Side-chain changes in a nanobody against the endonuclease VapC

The nanobody covers a largely helical face of VapC, a bacterial endonuclease specific for tRNA(fMet). Leucine, valine and phenylalanine side chains form a hydrophobic patch there, with glutamates along one helix, arginines along another, and more charged residues in the adjoining loops. All structures and binding effects described here are inferred by computation, and none has been observed in an experiment.

The target sequence is: MTRTYMLDTSICSFIMREQPEAVLKRLEQAVLRRQRIVVSAITYAEMRFGSTGKKASPRHARLVDAFFRRLDAVLPWDQAAVDAITEIRSALFAVGTPIGPNETAIAGHAIAAGAVLVTNNTREFERVPGLKLEDWVK

The starting nanobody is: EVKLVESGGGLVQPGGSLRLSCAASGFISFIAELGWYRQTPGKQRDLVADITVRGKTNYGDSVKGRFTISRDNTKNTVYLQMNSLKPEDTAVYYCAAITWRNLGNPYWGQGTQVTVSS

The predicted pose of the binder on its target:
């Protein structure tokens, strides 16, 4: 069965900067095993917006474009993603351990997509029930 | 390093067809995209077509509908079928490979000449 990896913004940035090496090695393994590499539309929007800001260079914008072109998909923000996010937000609120709104959205999208979320921010995401995580920095 | 070997160029009449091939070898496990660019003297290399490992294609406006890019992932070979060739398609055609380690710096082949004239 083909595994799907959803990358968060930090992991995407590490790949574009080609550091740390551990991230590139894990990406290489996933590519070699023909596994799917995707991002949420939320991550795409965040990185696209960052490439148009006052501090962004034309070179950075080209790197962002090149990076997203090579992904297997930018997953759309659909009803299933919204439903999963709502369930997660409710569950975390009920036990008094909310996480940030962007993190909630990305976590819900990963669950809805049946994806493993790749992040180096595992402490926050570990609170999310049903979320599969990998930290490619380690 | 990635090594690219192009073939299939030549002289053809307007309206004719050619098929270019490019075989990638060396450190190929991390290739994200293969493609074709072309260059006329005094100009920069222009995108003709590219294709990702999963088959997502992209074409330059001037060749869309006439050229078709395809890829054999088991051989890491990319093909460019060129139909309805025009004199303005005359150029040196270069194969390019992009890896996840060098997103902005393609590996290039030596090029193959395509000449379209009567």
């Amino acid at each position: 069965m083909t595994r799907t990896y959803m990358l968060d913004t930090s992991i995407c940035s590490f790949i574009m900067r080609e550091q740390p090496e551990a991230v590139l090695k894990r990406l290489e393994q996933a590519v070699l095993r023909r596994q799917r590499i995707v991002v949420s539309a939320i991550t795409y929007a965040e990185m696209r917006f960052g490439s148009t800001g006052k501090k962004a260079s034309p070179r950075h914008a080209r790197l962002v474009d090149a990076f997203f072109r090579r992904l297997d998909a930018v997953l759309p923000w659909d009803q299933a993603a919204v439903d999963a996010i709502t369930e997660i937000r409710s569950a975390l609120f009920a036990v008094g351990t909310p996480i940030g709104p962007n993190e909630t959205a990305i976590a819900g999208h990963a669950i809805a997509a049946g994806a493993v979320l790749v992040t180096n921010n595992t402490r926050e995401f570990e609170r999310v029930p049903g979320l599969k995580l990998e930290d490619w920095v380690k | 390093e990635v090594k690219l070997v192009e073939s299939g160029g030549g002289l053809v009449q307007p309206g004719g067809s050619l098929r270019l091939s490019c075989a990638a070898s060396g450190f190929i496990s991390f290739i994200a995209e293969l493609g074709w660019y072309r260059q006329t003297p005094g100009k920069q290399r222009d995108l003709v077509a590219d294709i990702t490992v999963r088959g997502k294609t992209n074409y330059g406006d001037s060749v869309k509908g006439r050229f078709t890019i395809s890829r054999d992932n088991t051989k890491n070979t990319v093909y460019l079928q060129m139909n309805s060739l025009k004199p303005e398609d005359t150029a040196v055609y270069y194969c390019a490979a992009i890896t996840w380690r060098n997103l902005g710096n393609p590996y290039w082949g030596q090029g193959t000449q395509v000449t379209v004239s009567s």

Numbering runs sequentially along each chain, without an antibody scheme. Each variant is made from the current lead and compared with it, beginning with the starting nanobody.

The first change is R101→K in CDR3, where the arginine forms salt bridges with target E21 and E28 and rests on target L24. The variant is a poorer predicted binder. It cannot be placed reliably on the target, so there are no new contacts to read. Lysine keeps the charge, which suggests that the reach or hydrogen-bonding geometry of arginine's guanidinium group matters too.

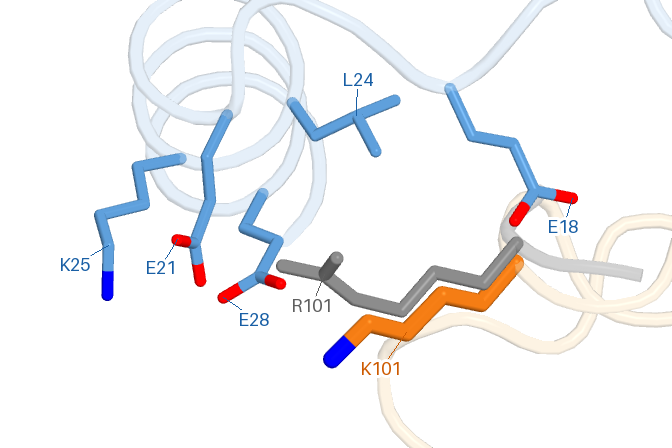
R101→K is shown near target E21, L24 and E28, with the old side chain gray, the new one orange and target residues blue. Only one of the repeated predictions is pictured each time, with dashes for its possible hydrogen bonds; the discussion ignores those that don't recur across predictions.

In CDR1, F30→Y adds a hydroxyl to a ring lying against target L27 and E28. Predicted affinity is about the same, and F30 stays. The tyrosine touches E28 but no longer L27, so that hydrophobic contact may be worth little.

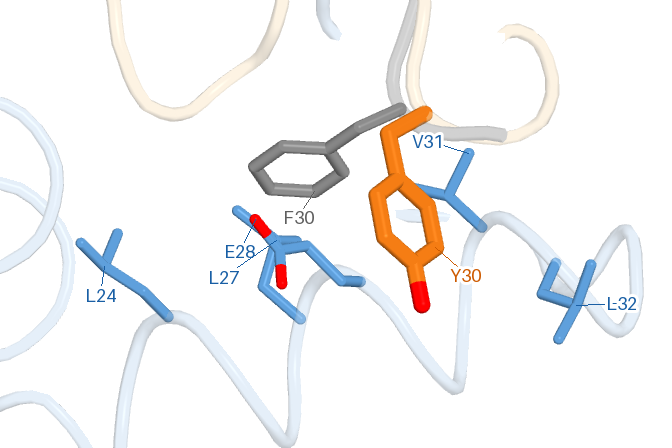
F30→Y is shown with target L27, E28 and V31.

R54→K alters a CDR2 arginine that hydrogen-bonds to the backbone of target R34 and lies against target D72, forming a salt bridge with it. The change is expected to reduce affinity and is set aside. No dependable model of the complex emerges, though the result suggests that a positive charge alone does not satisfy this polar site.

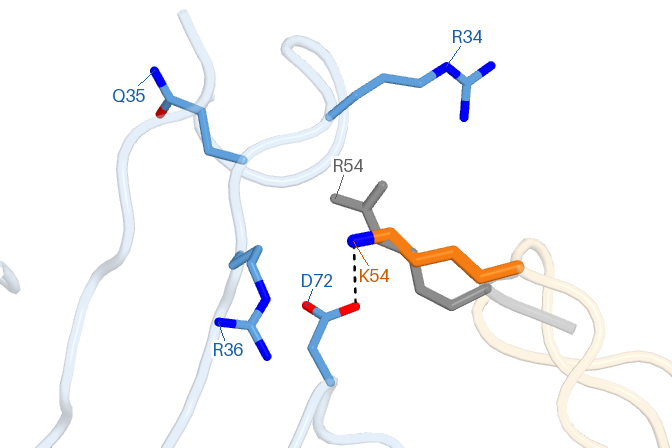
R54→K is shown with target R34, R36 and D72.

A32→Y puts a large ring in place of a CDR1 alanine that touches target R70. Expected affinity hardly moves, and the alanine is retained. The tyrosine also lies against R70, while binder R101 gains packing with target E28 and binder F30 loses target L27. There seems to be room for bulk here, but no net reward.

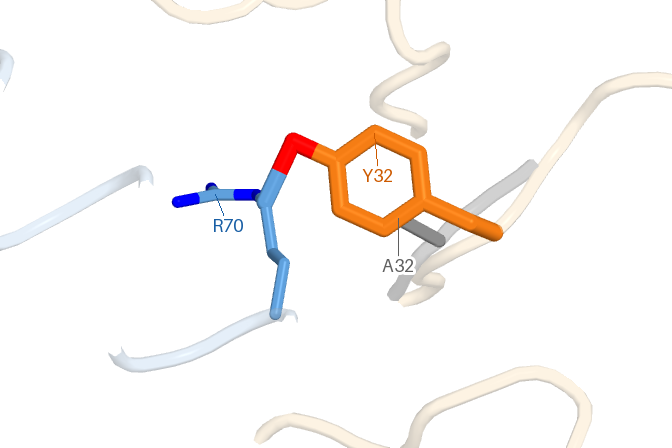
A32→Y is shown beside target R70.

E33→S removes a CDR1 glutamate that forms salt bridges with target R69 and R70. This is a far better predicted binder, and it becomes the current lead. The serine hydrogen-bonds to R70, binder D50 switches its salt bridge from R69 to R70, and binder K56 reaches the backbone of R69. Binder I98 and W100 lose their packing with target R70 and I15, respectively. Possibly E33 and D50 were competing for the same arginines, and a small neutral residue, cheaper to strip of water, lets its neighbours settle more favourably.

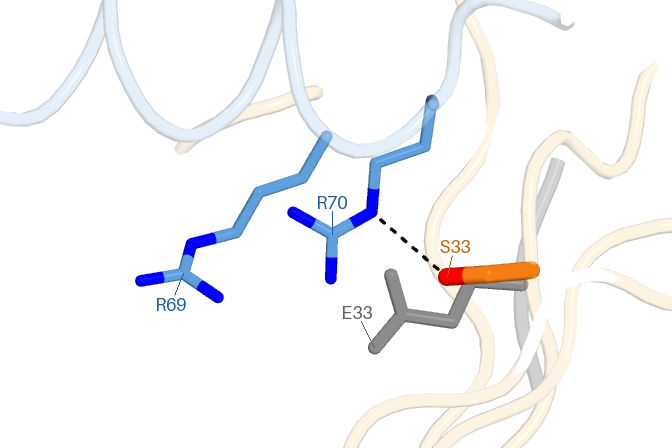
E33→S is shown with target R69 and R70.

With S33 in place, W100→I replaces the CDR3 tryptophan that sits among target L27, F67, R70 and L71. It is expected to reduce affinity sharply, so W100 remains. The modelling finds no convincing binding arrangement. Isoleucine is hydrophobic too, but probably cannot span the patch as a broad indole ring does.

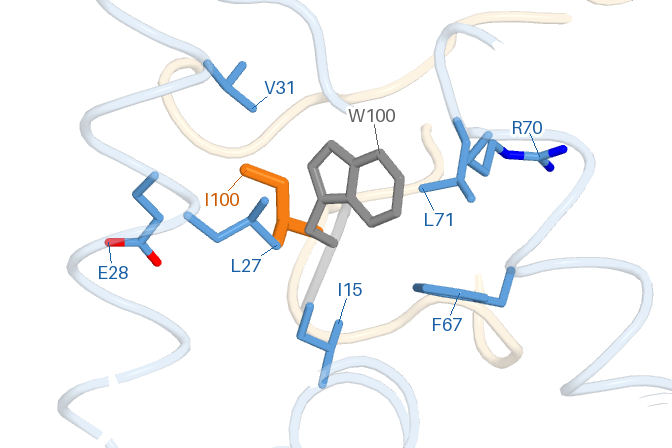
W100→I is shown among target L27, F67, R70 and L71.

R54→N shortens the arginine that bonds to target D72 and the backbone of target R34, and that now also lies near the positive charge of target R36. The variant is a comparable predicted binder, and the current lead stands. Asparagine touches and hydrogen-bonds to D72, and binder T52 comes against target R70. Since a neutral amide does what lysine could not, suitable hydrogen bonding may count for more than charge, especially with R36 close by.

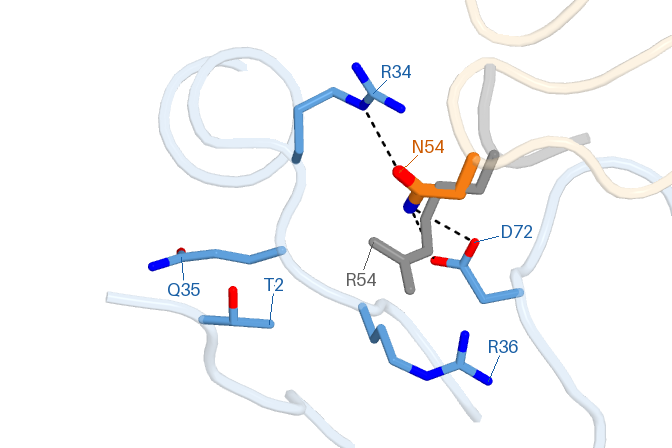
R54→N is shown with target R34, R36 and D72.

L103→D brings a carboxylate to a CDR3 position where leucine contacts target L63 and F67. The result is a poorer predicted binder and is not kept. The aspartate still touches L63, forms a salt bridge with target R59 and makes a backbone hydrogen bond to target E18, but sits near E18's like charge. Elsewhere, binder I98 and T99 gain contact with target R70 while S33 and D50 lose their bonds to it. Repulsion, the lost F67 contact and this rearrangement probably outweigh the gains.

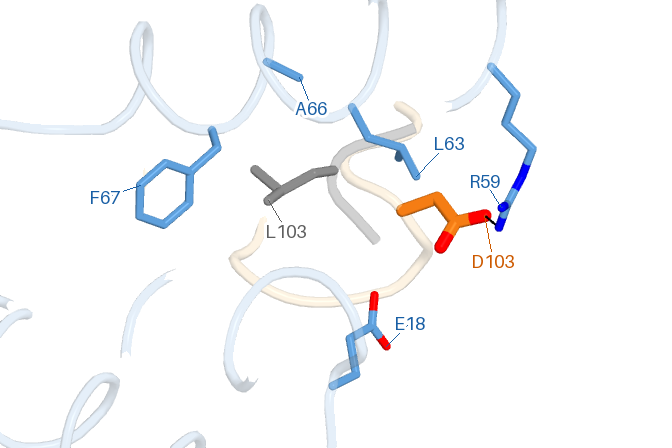
L103→D is shown with target E18, R59, L63 and F67.

S29→N enlarges a CDR1 serine that rests on target L32. No appreciable effect on affinity is expected, and the serine stays. Asparagine makes the same contact, apparently without finding a partner for its amide.

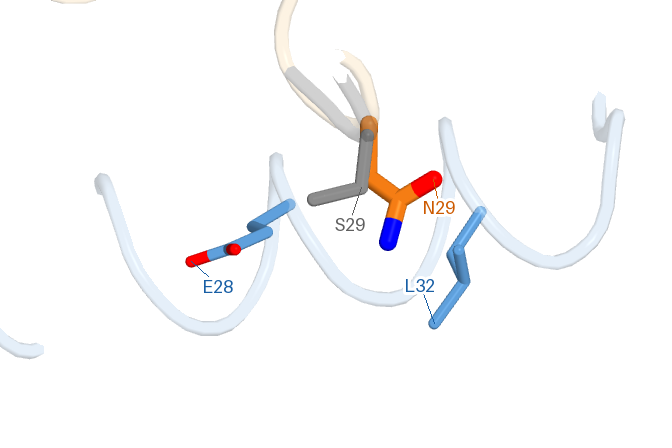
S29→N is shown with target E28 and L32.

R101→M takes the charge from an arginine that, in the current lead, pairs with target E21 and lies along target L24. The variant is a much poorer predicted binder and is dropped. Its position on the target is unresolved. Methionine can mimic arginine's aliphatic stem, so the likely loss is the charged tip facing the glutamates.

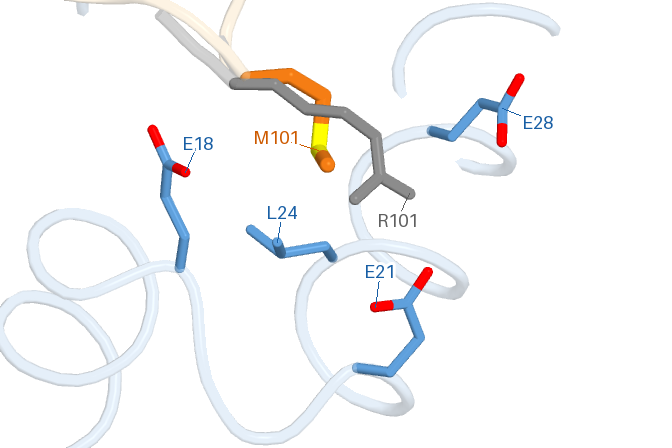
R101→M is shown with target E21, L24 and E28.

K56→W and L103→I come together. The CDR2 lysine hydrogen-bonds to the backbone of target R69 and L71, and the leucine contacts target L63 and F67. The pair is expected to reduce affinity greatly, and neither is carried forward. W56 only grazes target R69, L71 and D72, whereas I103 keeps the leucine's partners and adds target R70. Binder R54 loses its bond to target R34, although binder D50 and R101 gain salt bridges. The lost backbone bonds at position 56 are a plausible cause, but the two changes are not tested separately.

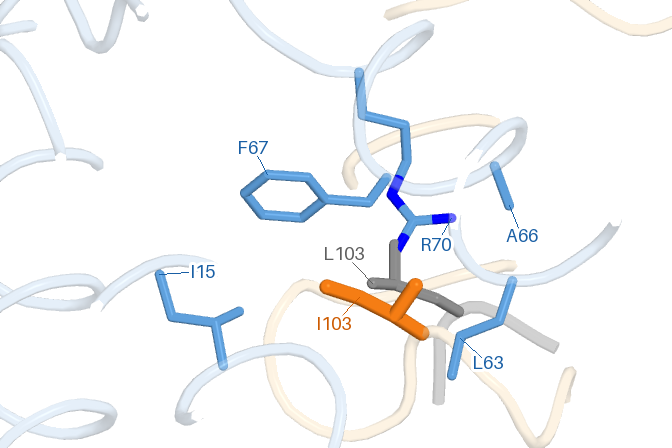
L103→I is shown with target L63, F67 and R70.

Another pair, F27→Y in CDR1 and I98→W in CDR3, replaces residues that only brush target E28 and R70, respectively. Together they are expected to enhance affinity, and both join S33 in the current lead. Y27 hydrogen-bonds to E28 and W98 lies against R70, which binder T52 and L103 now touch as well. A hydroxyl suits a carboxylate, and an indole face suits an arginine, so either change or both could be responsible.

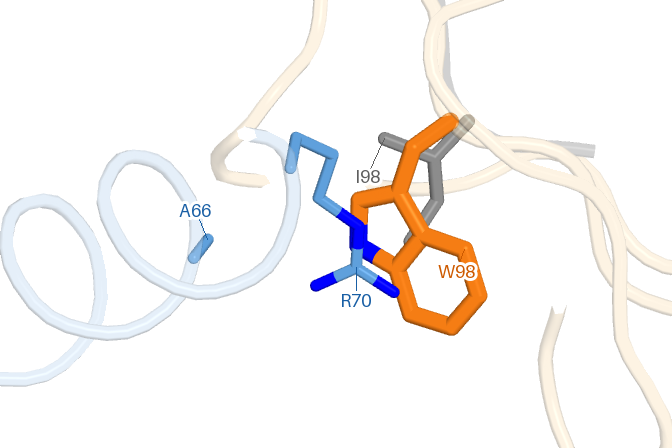
I98→W is shown with target A66 and R70.

K56→R exchanges one basic residue for another where the lysine now hydrogen-bonds to the backbone of target L71. Predicted binding is essentially unchanged, so K56 is retained. Arginine keeps that bond and adds the backbone of target F68, while binder R54 no longer sits close to target R36. Either long donor seems able to serve these backbone carbonyls.

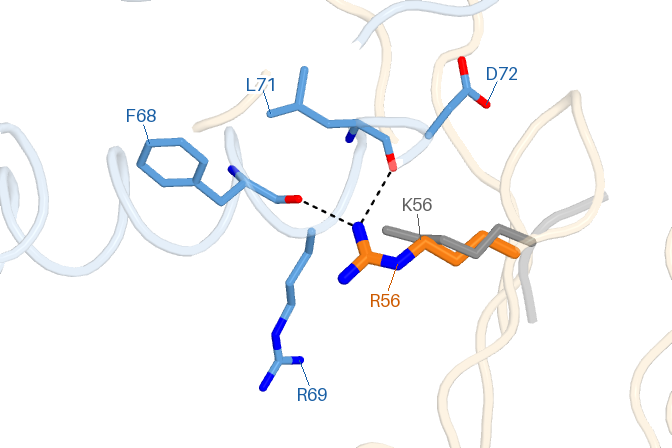
K56→R is shown with target F68, R69, L71 and D72.

G104→F adds a ring to a CDR3 glycine that scarcely reaches target L63. This makes a poorer predicted binder, and the glycine stays. The phenylalanine lies against target R59 and R62, added contacts that do not explain the decline. Perhaps the loop needs glycine's backbone freedom.

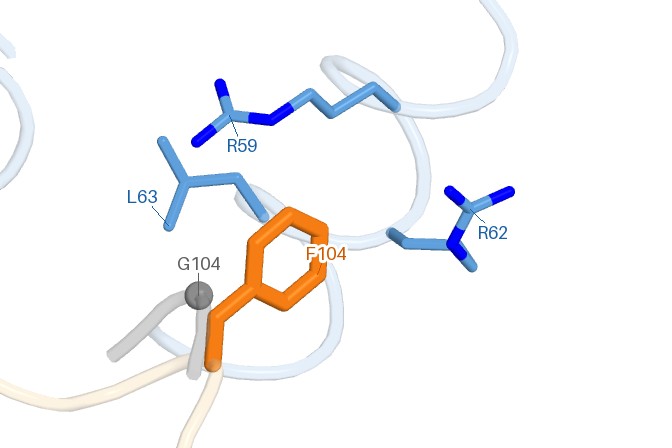
G104→F is shown with target R59, R62 and L63.

T52→Q lengthens a CDR2 residue that rests against target R70. The change is expected to reduce affinity and is not adopted. Glutamine keeps that contact and hydrogen-bonds to the backbone of target R69 and L71, but binder K56 loses its own bond to L71. The glutamine may simply displace a good donor, at the cost of ordering a more flexible side chain.

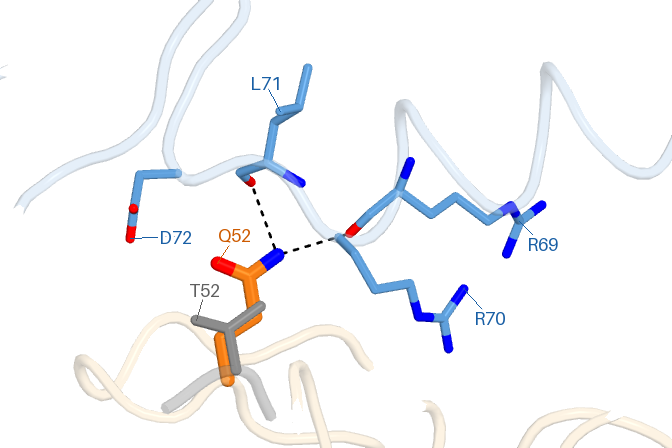
T52→Q is shown with target R69, R70 and L71.

R101→F puts an aromatic ring where the arginine meets target E21 and L24. It gives a far poorer predicted binder, leaving the current lead as it is. No trustworthy placement is found. Taken with lysine and methionine, this suggests that neither charge nor hydrophobic bulk can stand in for a guanidinium group here.

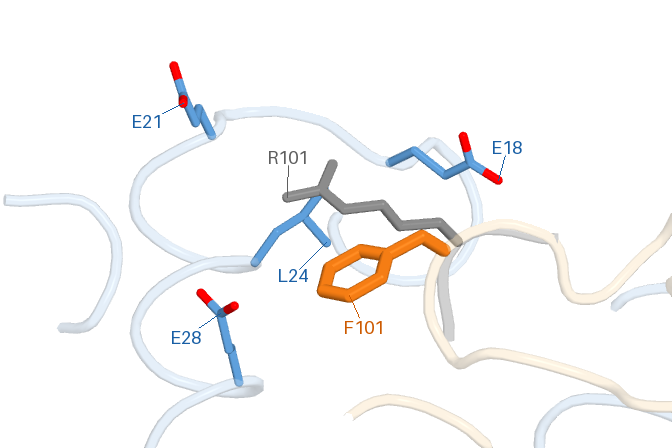
R101→F is shown with target E21, L24 and E28.

F30→S removes the CDR1 ring that lies on target L27 and E28. The variant is a better predicted binder and takes over as the current lead. Serine touches E28 and hydrogen-bonds to it. Binder V53 and K56 gain contact with target V31 and D72, respectively, while binder L103 leaves target R70. As tyrosine made no difference here, the benefit probably comes from a hydroxyl on a short side chain, well placed for the glutamate.

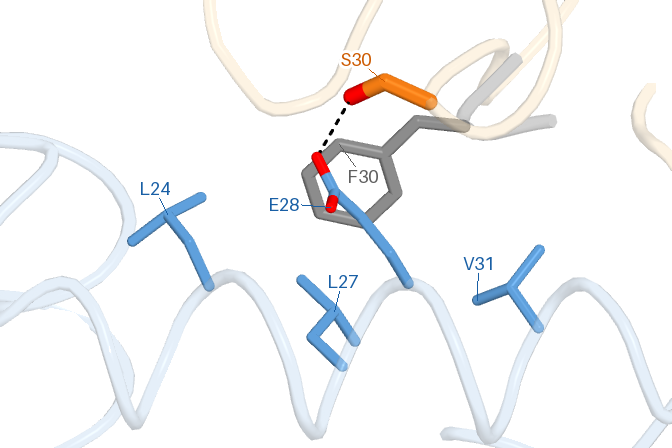
F30→S is shown with target L27, E28 and V31.

K56→R is then combined with W100→H. The lysine bonds to the backbone of target R69 and L71 and touches target D72, and the tryptophan contacts target L27, V31, F67, R70 and L71. The combination is expected to reduce affinity severely and is discarded. R56 bonds to the backbone of target F68 and L71, but H100 retains only L27 and R70. Binder S30 and V53 also lose their contacts, though L103 gains some. Because K56→R alone was neutral in an earlier lead, the smaller, more polar histidine is the likelier cause.

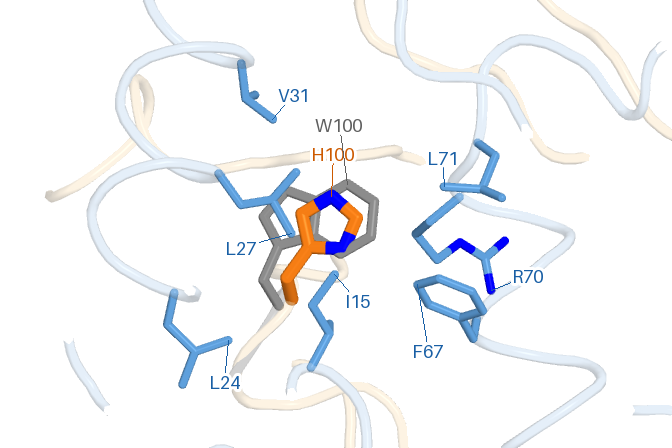
W100→H is shown among target L27, V31, F67, R70 and L71.

The best design of the series carries F27→Y, F30→S, E33→S and I98→W. It is a far better predicted binder than the starting nanobody, and its interface is modelled with confidence.

Its sequence is: EVKLVESGGGLVQPGGSLRLSCAASGYISSIASLGWYRQTPGKQRDLVADITVRGKTNYGDSVKGRFTISRDNTKNTVYLQMNSLKPEDTAVYYCAAWTWRNLGNPYWGQGTQVTVSS

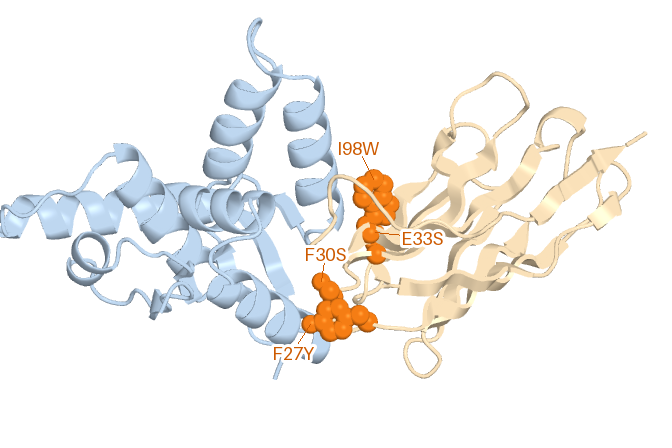
The whole complex is shown with the target pale blue, the binder pale orange and the side chains that differ from the start as orange spheres.

On this face of VapC, the predictions favour a binder anchored by two CDR3 residues: tryptophan at 100, covering the patch around target L27, V31, F67 and L71, and arginine at 101, pairing with target E21 and E28. Around target R70 they favour a small neutral serine at binder position 33, with D50 supplying the charge and T52 packing alongside. Tryptophan at 98 against R70 and tyrosine at 27 near E28 are supported as a pair, and serine at 30 gives E28 a short hydrogen-bonding partner. In CDR2, the target backbone near L71 is served by lysine or arginine at 56, and target D72 by arginine or asparagine at 54.

Binder positions 29 and 32 appear tolerant of the changes tried. The predictions argue against shrinking W100, replacing R101 even with lysine, or placing an acid at 33 or 103, and likewise against lysine at 54, glutamine at 52 and phenylalanine at 104. Tryptophan at 56 is suspect, although it appears only alongside another change. Throughout, they favour polar contacts that fit with their neighbours over simply adding salt bridges and hydrogen bonds.